# Designing a minibinder against the ATP synthase epsilon chain

The target is the ATP synthase epsilon chain from a Bacillota bacterium: MGSLRLRIVTPHQELLDDNVEMVILPGSEGELGVYPGHIPLVTTLRDGEIQAGKGEKERRFRVSGSWAKISSEQVIVLAREAELLDGVNR

The starting binder has 92 residues: SEIVYIERPPLSGLSKEAQEAFDEIFFTIFGENIVDVKIDEKGNWVFALEVTKEELERKKKILEELAKENPELAEAIKKLIEFIDKAIEKLQ

A model of the two together, with the target as the first chain:
Amino acid sequence: MGSLRLRIVTPHQELLDDNVEMVILPGSEGELGVYPGHIPLVTTLRDGEIQAGKGEKERRFRVSGSWAKISSEQVIVLAREAELLDGVNR
Amino acid sequence: SEIVYIERPPLSGLSKEAQEAFDEIFFTIFGENIVDVKIDEKGNWVFALEVTKEELERKKKILEELAKENPELAEAIKKLIEFIDKAIEKLQ
């Protein structure tokens, strides 16, 4: 229903700054799904993939050495390395 | 509260473990204060932090206690305290 502002930032560039319906993060203890209204959370992420949005607008990013700051309307991912993955949206 | 802009400090003199500890502690204690992140012309993260001087001084005391209890973190914490002192200076 609402949207999240998702930012993915590395030391070299801001790889993404866009509104998405949801994001799936590679949490230390398993996949973490974030939708608008999520409780505040600051967490490390394991190396893995971020799924930004779903359906036709879905994008995937590989990240390593990363952290996420989650709030009700925004997710900021800080990553030592990140790249947009080419591929078929799922 | 006020918004201050501060570069992530250079960590090249620290071990990889200390650099990772710096980032983990930094994000833990300042994560909720980060309202923006920019990249400067040298490729460094510049944080926009929404803080008060009182809040910064309280975080500094917490870090000093953490270093006393965890000597292996002392180098990372020293860099964090330097960062806090710079933030306090900018609020003046």
């Amino acid at each position: 229903m609402g949207s999240l502002r998702l930012r993915i930032v590395t030391p070299h560039q801001e790889l993404l700054d866009d509104n998405v319906e949801m994001v799936i993060l590679p949490g230390s203890e398993g996949e973490l799904g974030v939708y608008p209204g999520h409780i505040p959370l600051v967490t490390t992420l394991r190396d893995g993939e971020i799924q930004a949005g779903k359906g036709e607008k879905e994008r995937r990013f590989r990240v390593s050495g990363s952290w996420a700051k989650i709030s009700s309307e925004q997710v900021i991912v800080l990553a030592r390395e990140a790249e947009l993955l080419d591929g078929v949206n799922r | 509260s006020e918004i201050v802009y501060i570069e992530r400090p250079p960590l090249s003199g620290l071990s990889k473990e200390a650099q990772e500890a710096f980032d983990e502690i930094f994000f833990t204690i300042f994560g909720e204060n980060i309202v923006d992140v920019k990249i400067d012309e040298k490729g460094n993260w510049v944080f926009a932090l929404e803080v008060t001087k009182e809040e910064l001084e309280r975080k500094k005391k917490i870090l000093e206690e953490l270093a006393k209890e965890n000597p292996e973190l002392a180098e990372a914490i020293k860099k964090l305290i330097e960062f806090i002192d710079k933030a306090i200076e900018k609020l003046q």

The site on the target is built mostly from strands. V9, W67 and L78 offer nonpolar surface, R7, K69 and R80 carry positive charge, and P11 and H12 sit in a loop. The binder approaches with its first helix and its second and third strands.

The structures here are computed, and the effect of each change is inferred from a model's assessment of the interface, with nothing measured.

## Step 1: F27A and I39P

Binder F27, in helix 1, lies against target W67 and L78, while binder I39, in strand 2, meets V9 and Q13. The binder is changed by F27A and I39P together, and what follows for predicted binding is a large enhancement. This design becomes the running best.

A27 keeps only W67, and P39 rests against P11, H12 and Q13. Binder I34 now reaches W67 and V37 reaches V9, while R8 and D23 draw away from target R80, ending a like-charge approach and a salt bridge. The binder may be seated more snugly, but this step cannot divide the credit between the changes.

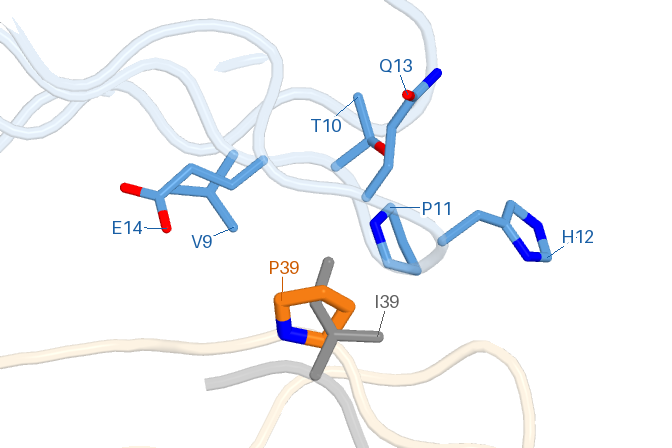
I39P beside target residues V9 to E14, with the old side chain in gray, the new one in orange and the target's residues in blue. In every panel, a dashed line is a polar contact in that particular model; the discussion ignores those that don't recur across predictions.

## Step 2: W45Y

Binder W45, in strand 3, touches target T10, P11, L78 and A79 and hydrogen-bonds to the T10 backbone. The W45Y form is predicted to grip the target far less tightly, so tryptophan stays.

Tyrosine still finds partners, bonding to the backbone of V9 and A79 and touching V9, T10, P11 and L78. Its single ring probably fills this space less well than the broad indole, and new hydrogen bonds need not repay a poorer fit.

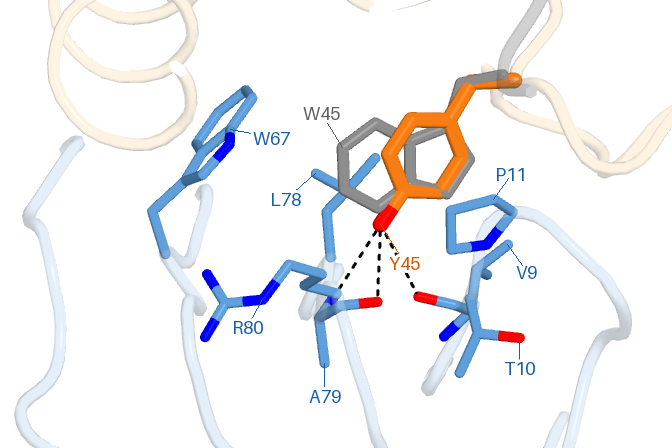
W45Y among target V9, T10, P11, W67, L78, A79 and R80.

## Step 3: E20K

Binder E20, in helix 1, has no steady contact with the target. For the E20K variant, the predicted affinity declines, and the change is dropped.

Lysine finds no steady partner either, and binder G31 gains a backbone hydrogen bond to target K69. These contacts do not explain the decline. One possibility is that extra positive charge is unwelcome near a site bearing several basic residues.

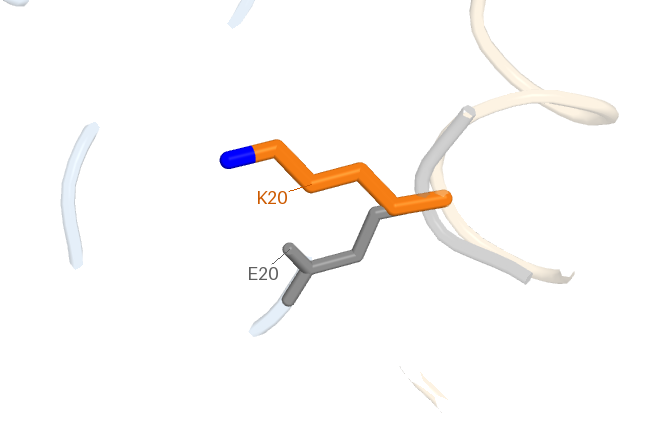
E20K, with no target residue near enough to be drawn.

## Step 4: A27D

Binder A27 sets its methyl group against target W67. With A27D in place, the target is predicted to be engaged far worse than by the running best, which keeps alanine.

The model cannot place this binder with confidence, so there are no new contacts to interpret. A carboxylate pressed against a tryptophan would give up water without gaining a countercharge, a plausible reason for the loss.

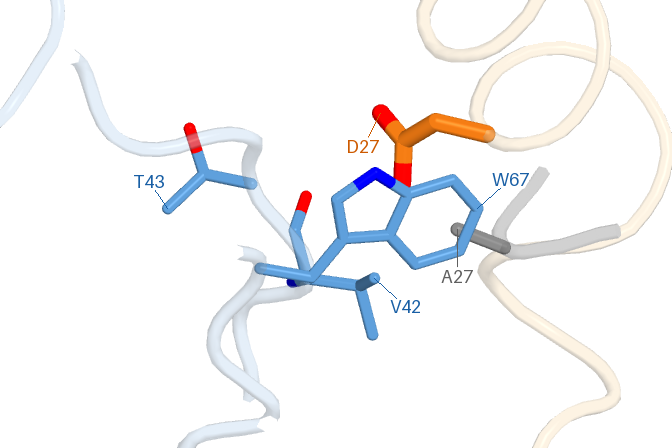
A27D near target V42, T43 and W67.

## Step 5: R8E

Binder R8 sits in a loop and only grazes target P11. The binder is changed by R8E, and the predicted consequence for binding is a large enhancement. R8E is carried forward.

E8 forms a salt bridge with target R80. Binder D23 regains its own bridge to R80, W45 now touches that arginine too, and E32 gains a backbone hydrogen bond to K69. Reversing the charge likely turns a repulsive neighbor of R80 into a partner, letting the surrounding residues close in.

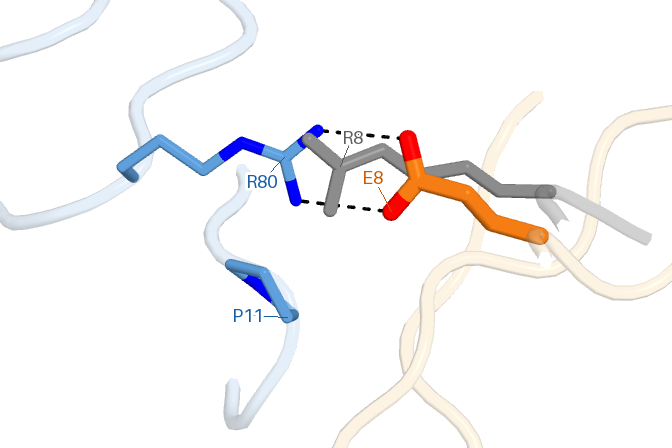
R8E with target P11 and R80.

## Step 6: A27L

The only target residue against binder A27 is W67. The A27L form is expected to grip the target less tightly, and it is set aside.

Leucine reaches V42, T43 and T44 as well as W67, but the backbone hydrogen bond between binder E32 and target K69 disappears. Touching more residues does not guarantee a better fit. The larger side chain may prop helix 1 away from its preferred position.

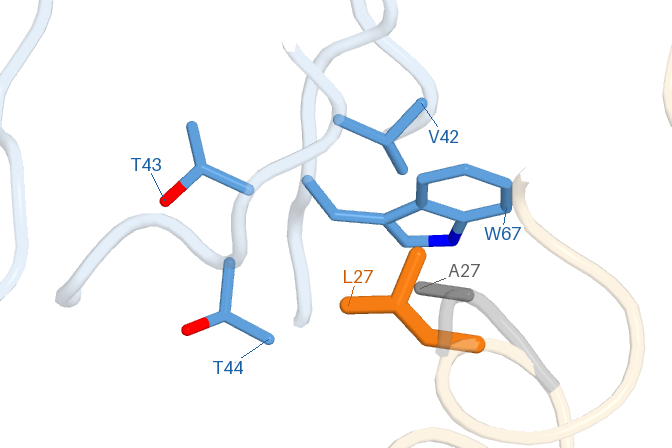
A27L alongside target V42, T43, T44 and W67.

## Step 7: A27I

Here the same alanine, facing target W67, becomes isoleucine. For this variant the computed affinity declines, so A27 remains.

I27 touches V42, T43 and W67, and target K69 trades its backbone hydrogen bond with binder E32 for one with G31. That exchange suggests a shifted helix. Together, the aspartate, leucine and isoleucine variants imply that position 27 suits something both small and nonpolar.

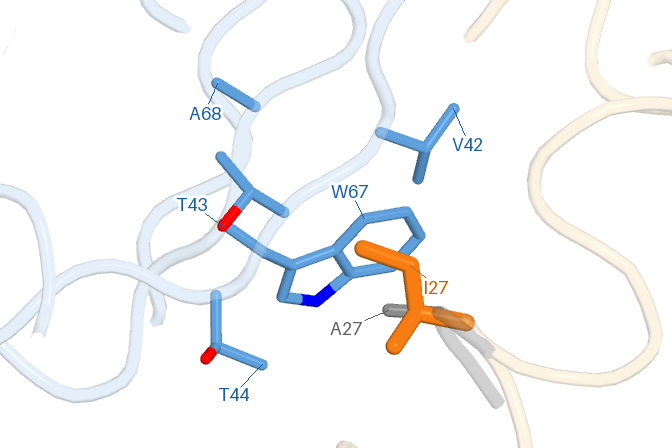
A27I alongside target V42, T43, T44, W67 and A68.

## Step 8: E24K

Binder E24, in helix 1, just brushes target T44. With E24K in place, the target is engaged about as well as by the running best in the prediction, and the change is not kept.

Lysine lies against T44, while the E32 bond to K69 is lost. Losing that bond therefore need not be costly, and it is unlikely to explain steps 6 and 7 alone. Nor is added positive charge penalized everywhere on this helix.

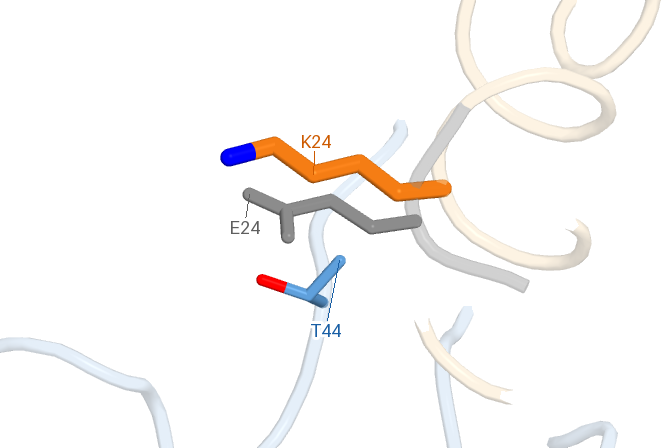
E24K next to target T44.

## Step 9: I34L

Binder I34, in the loop after helix 1, touches target W67 and makes a backbone hydrogen bond to K69. The binder is changed by I34L, and what follows in the model is enhanced binding. The running best now includes L34.

Leucine keeps both interactions and adds target L78. It has the same atoms as isoleucine but branches one carbon farther from the backbone, which probably lets it cover the nonpolar patch more fully without adding bulk.

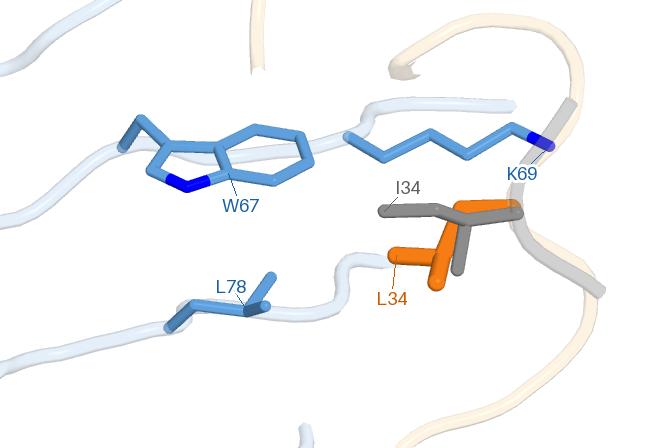
I34L with target W67, K69 and L78.

## Step 10: E8Y and F47N

Binder E8 forms a salt bridge with target R80, and binder F47, in strand 3, rests on L78. The form carrying E8Y and F47N is predicted to grip the target far less tightly. Neither change is kept.

Y8 only skims W67 and R80, and N47 hardly meets L78. Binder P39 loses P11, H12 and Q13, while L34 gains K69 and I76 and binder K16 pairs with target D47, suggesting that the binder has shifted. Removing a salt bridge and making a nonpolar contact polar could each hurt, and their shares cannot be separated.

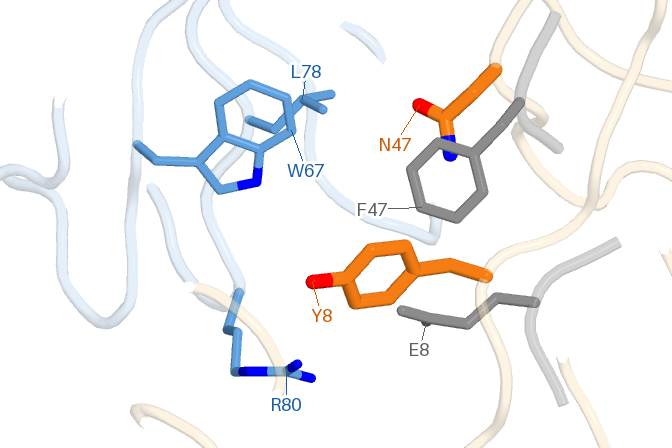
E8Y and F47N with target W67, L78 and R80.

## Step 11: P39I

Binder P39 lies against target P11, H12 and Q13, and this change restores the starting isoleucine. For the P39I variant, the predicted affinity holds roughly steady, and proline stays.

I39 keeps all three contacts and adds V9. Binder W45 trades a hydrogen bond to the V9 backbone for nonpolar contact there, and L34 loses L78. Either nonpolar residue seems to serve at 39. This hints that F27A mattered more in step 1, though the binder has changed elsewhere since then.

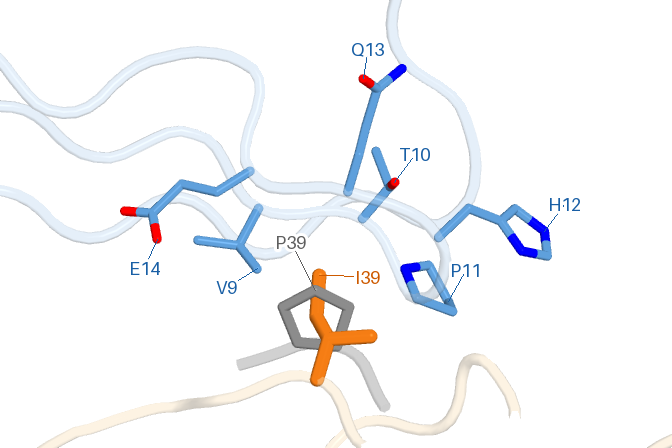
P39I beside target residues V9 to E14.

## Step 12: E24Y

Binder E24 makes only glancing contact with target T44. With E24Y in place, modelled engagement of the target is about as good as with the running best, which is unchanged.

Tyrosine settles against T44, as lysine did. Since acidic, basic and aromatic side chains fare alike, position 24 probably lies on the rim of the interface, where extra contact is worth little.

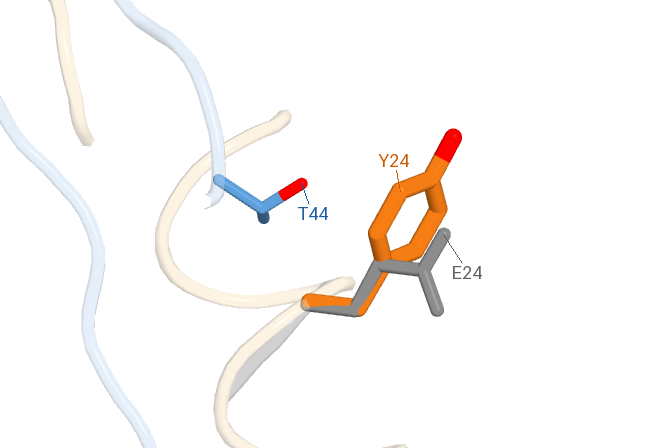
E24Y next to target T44.

## Step 13: L11F

Binder L11, in a loop, is at the very edge of contact with target R80. The binder is changed by L11F, with essentially no net effect on predicted binding. Leucine is retained.

The phenyl ring lies against R80, and binder N44 gains a backbone-to-backbone hydrogen bond with target P11. Aromatic rings can pair favorably with arginine, but R80 already has two acidic partners and may gain little from another neighbor.

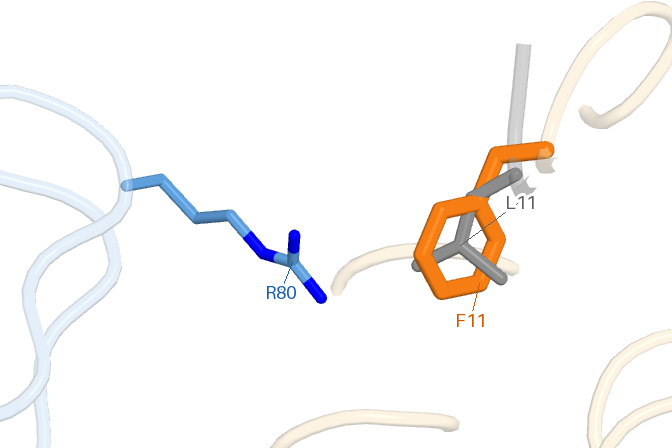
L11F next to target R80.

## Step 14: G31L

Binder G31, in helix 1, lightly touches target V42, W67 and K69. The G31L form grips the target less tightly in the prediction, so glycine stays.

Leucine rests against V42. Binder F26 loses its contact with W67 and D23 gains one, as though the helix has moved to make room. As at position 27, this face of the helix probably sits too close to the target for a bulky side chain.

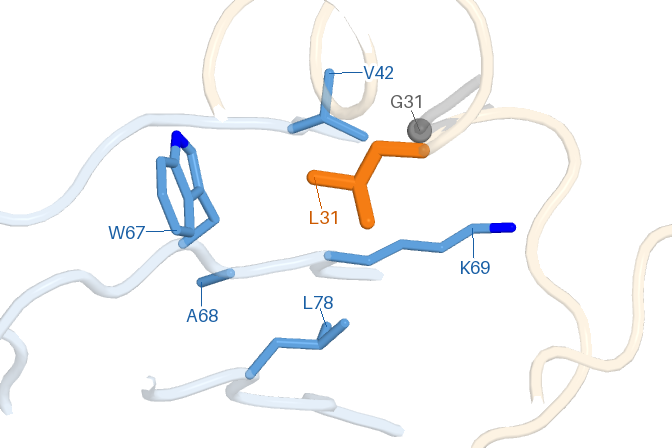
G31L among target V42, W67, A68, K69 and L78.

## Step 15: L11N

Binder L11, with its faint contact to target R80, now becomes a polar residue. For the L11N variant, the expected affinity holds about steady, and the running best stands.

Asparagine is just as marginal a neighbor of R80, although binder Q19 now touches that arginine. Leucine, phenylalanine and asparagine all give similar results, so position 11 appears to contribute little.

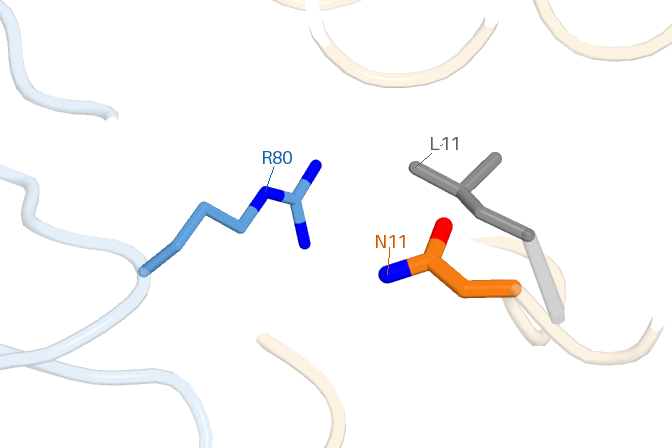
L11N next to target R80.

## Step 16: D40N

Binder D40, in strand 2, scarcely reaches target P11. With D40N in place, the target is predicted to be engaged about as well as by the running best. The change is not adopted.

N40 stays at the fringe of P11. Elsewhere, binder L34 picks up target I76, and binder K38 comes near the like charge of R7. The aspartate has no salt bridge with the target to lose, which may be why neutralizing it matters little.

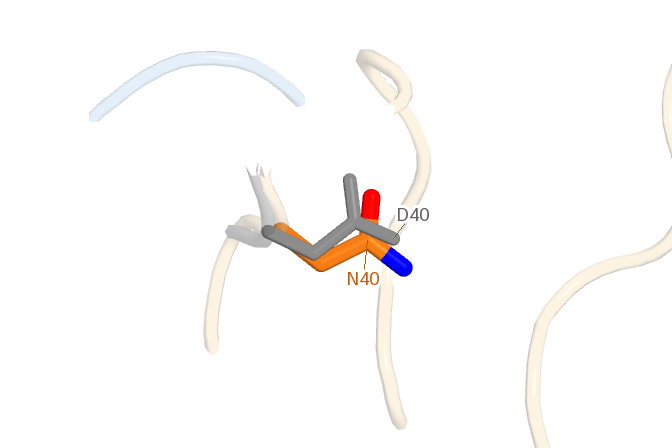
D40N, with no target residue close enough to appear.

## Step 17: N44E

Binder N44, in strand 3, also grazes target P11. The binder is changed by N44E, and computed binding shows little net effect, so asparagine remains.

Glutamate makes the same faint contact, and binder W45 loses its hydrogen bond to the V9 backbone. Unlike E8, this new acid finds no basic partner on the target, suggesting that placement matters more than simply adding negative charge.

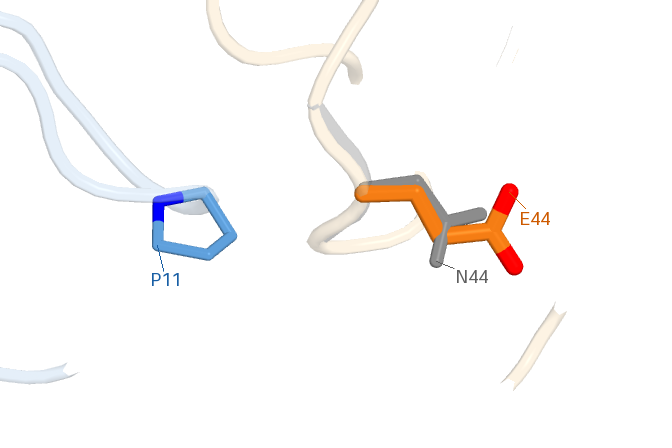
N44E next to target P11.

## Step 18: F47L

Binder F47 lays its ring against target L78. The F47L form is predicted to grip the target about as tightly, and the running best keeps phenylalanine.

Leucine only just reaches L78, so close contact from this position seems dispensable, perhaps because binder L34, V37 and W45 also cover that residue. This says little about the polar asparagine of step 10, which was never tried alone.

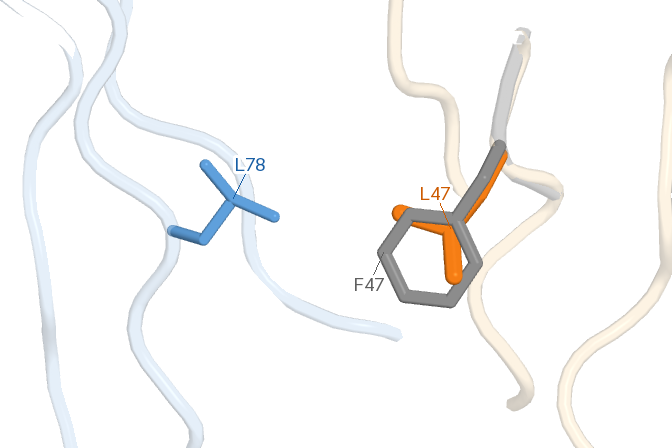
F47L next to target L78.

## The best design

The best design overall comes from step 9 and carries R8E, F27A, I34L and I39P: SEIVYIEEPPLSGLSKEAQEAFDEIFATIFGENLVDVKPDEKGNWVFALEVTKEELERKKKILEELAKENPELAEAIKKLIEFIDKAIEKLQ

Its interface is modelled with confidence, and it is predicted to bind far better than the starting design.

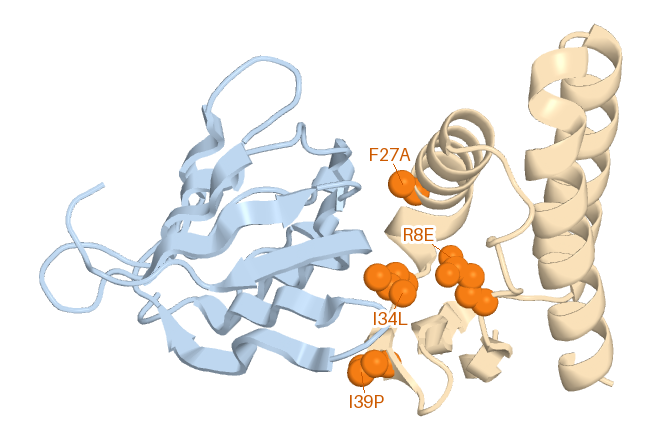
The whole final complex, with the target in pale blue, the binder in pale orange and the side chains that differ from the start as orange spheres.

## What this target wants from a binder

The predictions favor well-fitted nonpolar cover over target W67 and L78. Binder F26 and A27 meet W67, leucine at 34 spans both residues, and V37 and F47 rest on L78. Position 45 favors tryptophan over tyrosine, its indole bridging target T10 and P11 to the stretch from L78 to R80. Position 39 accepts proline or isoleucine against P11, H12 and Q13.

Around this core, the predictions favor acids placed directly beside the target's arginines, above all glutamate at binder position 8, which joins D23 at R80. Binder D36 pairs with R7, and backbone hydrogen bonds link V37 to R7 and both E32 and L34 to K69, although D36, V37 and E32 were never varied. Binder positions 11, 24, 40 and 44 tolerate the changes tried, and 47 accepts leucine.

Helix 1 fares best in the predictions with small residues facing the target, alanine at 27 and glycine at 31. The features to avoid are bulk at either position, an acid at 27, arginine at 8 and lysine at 20.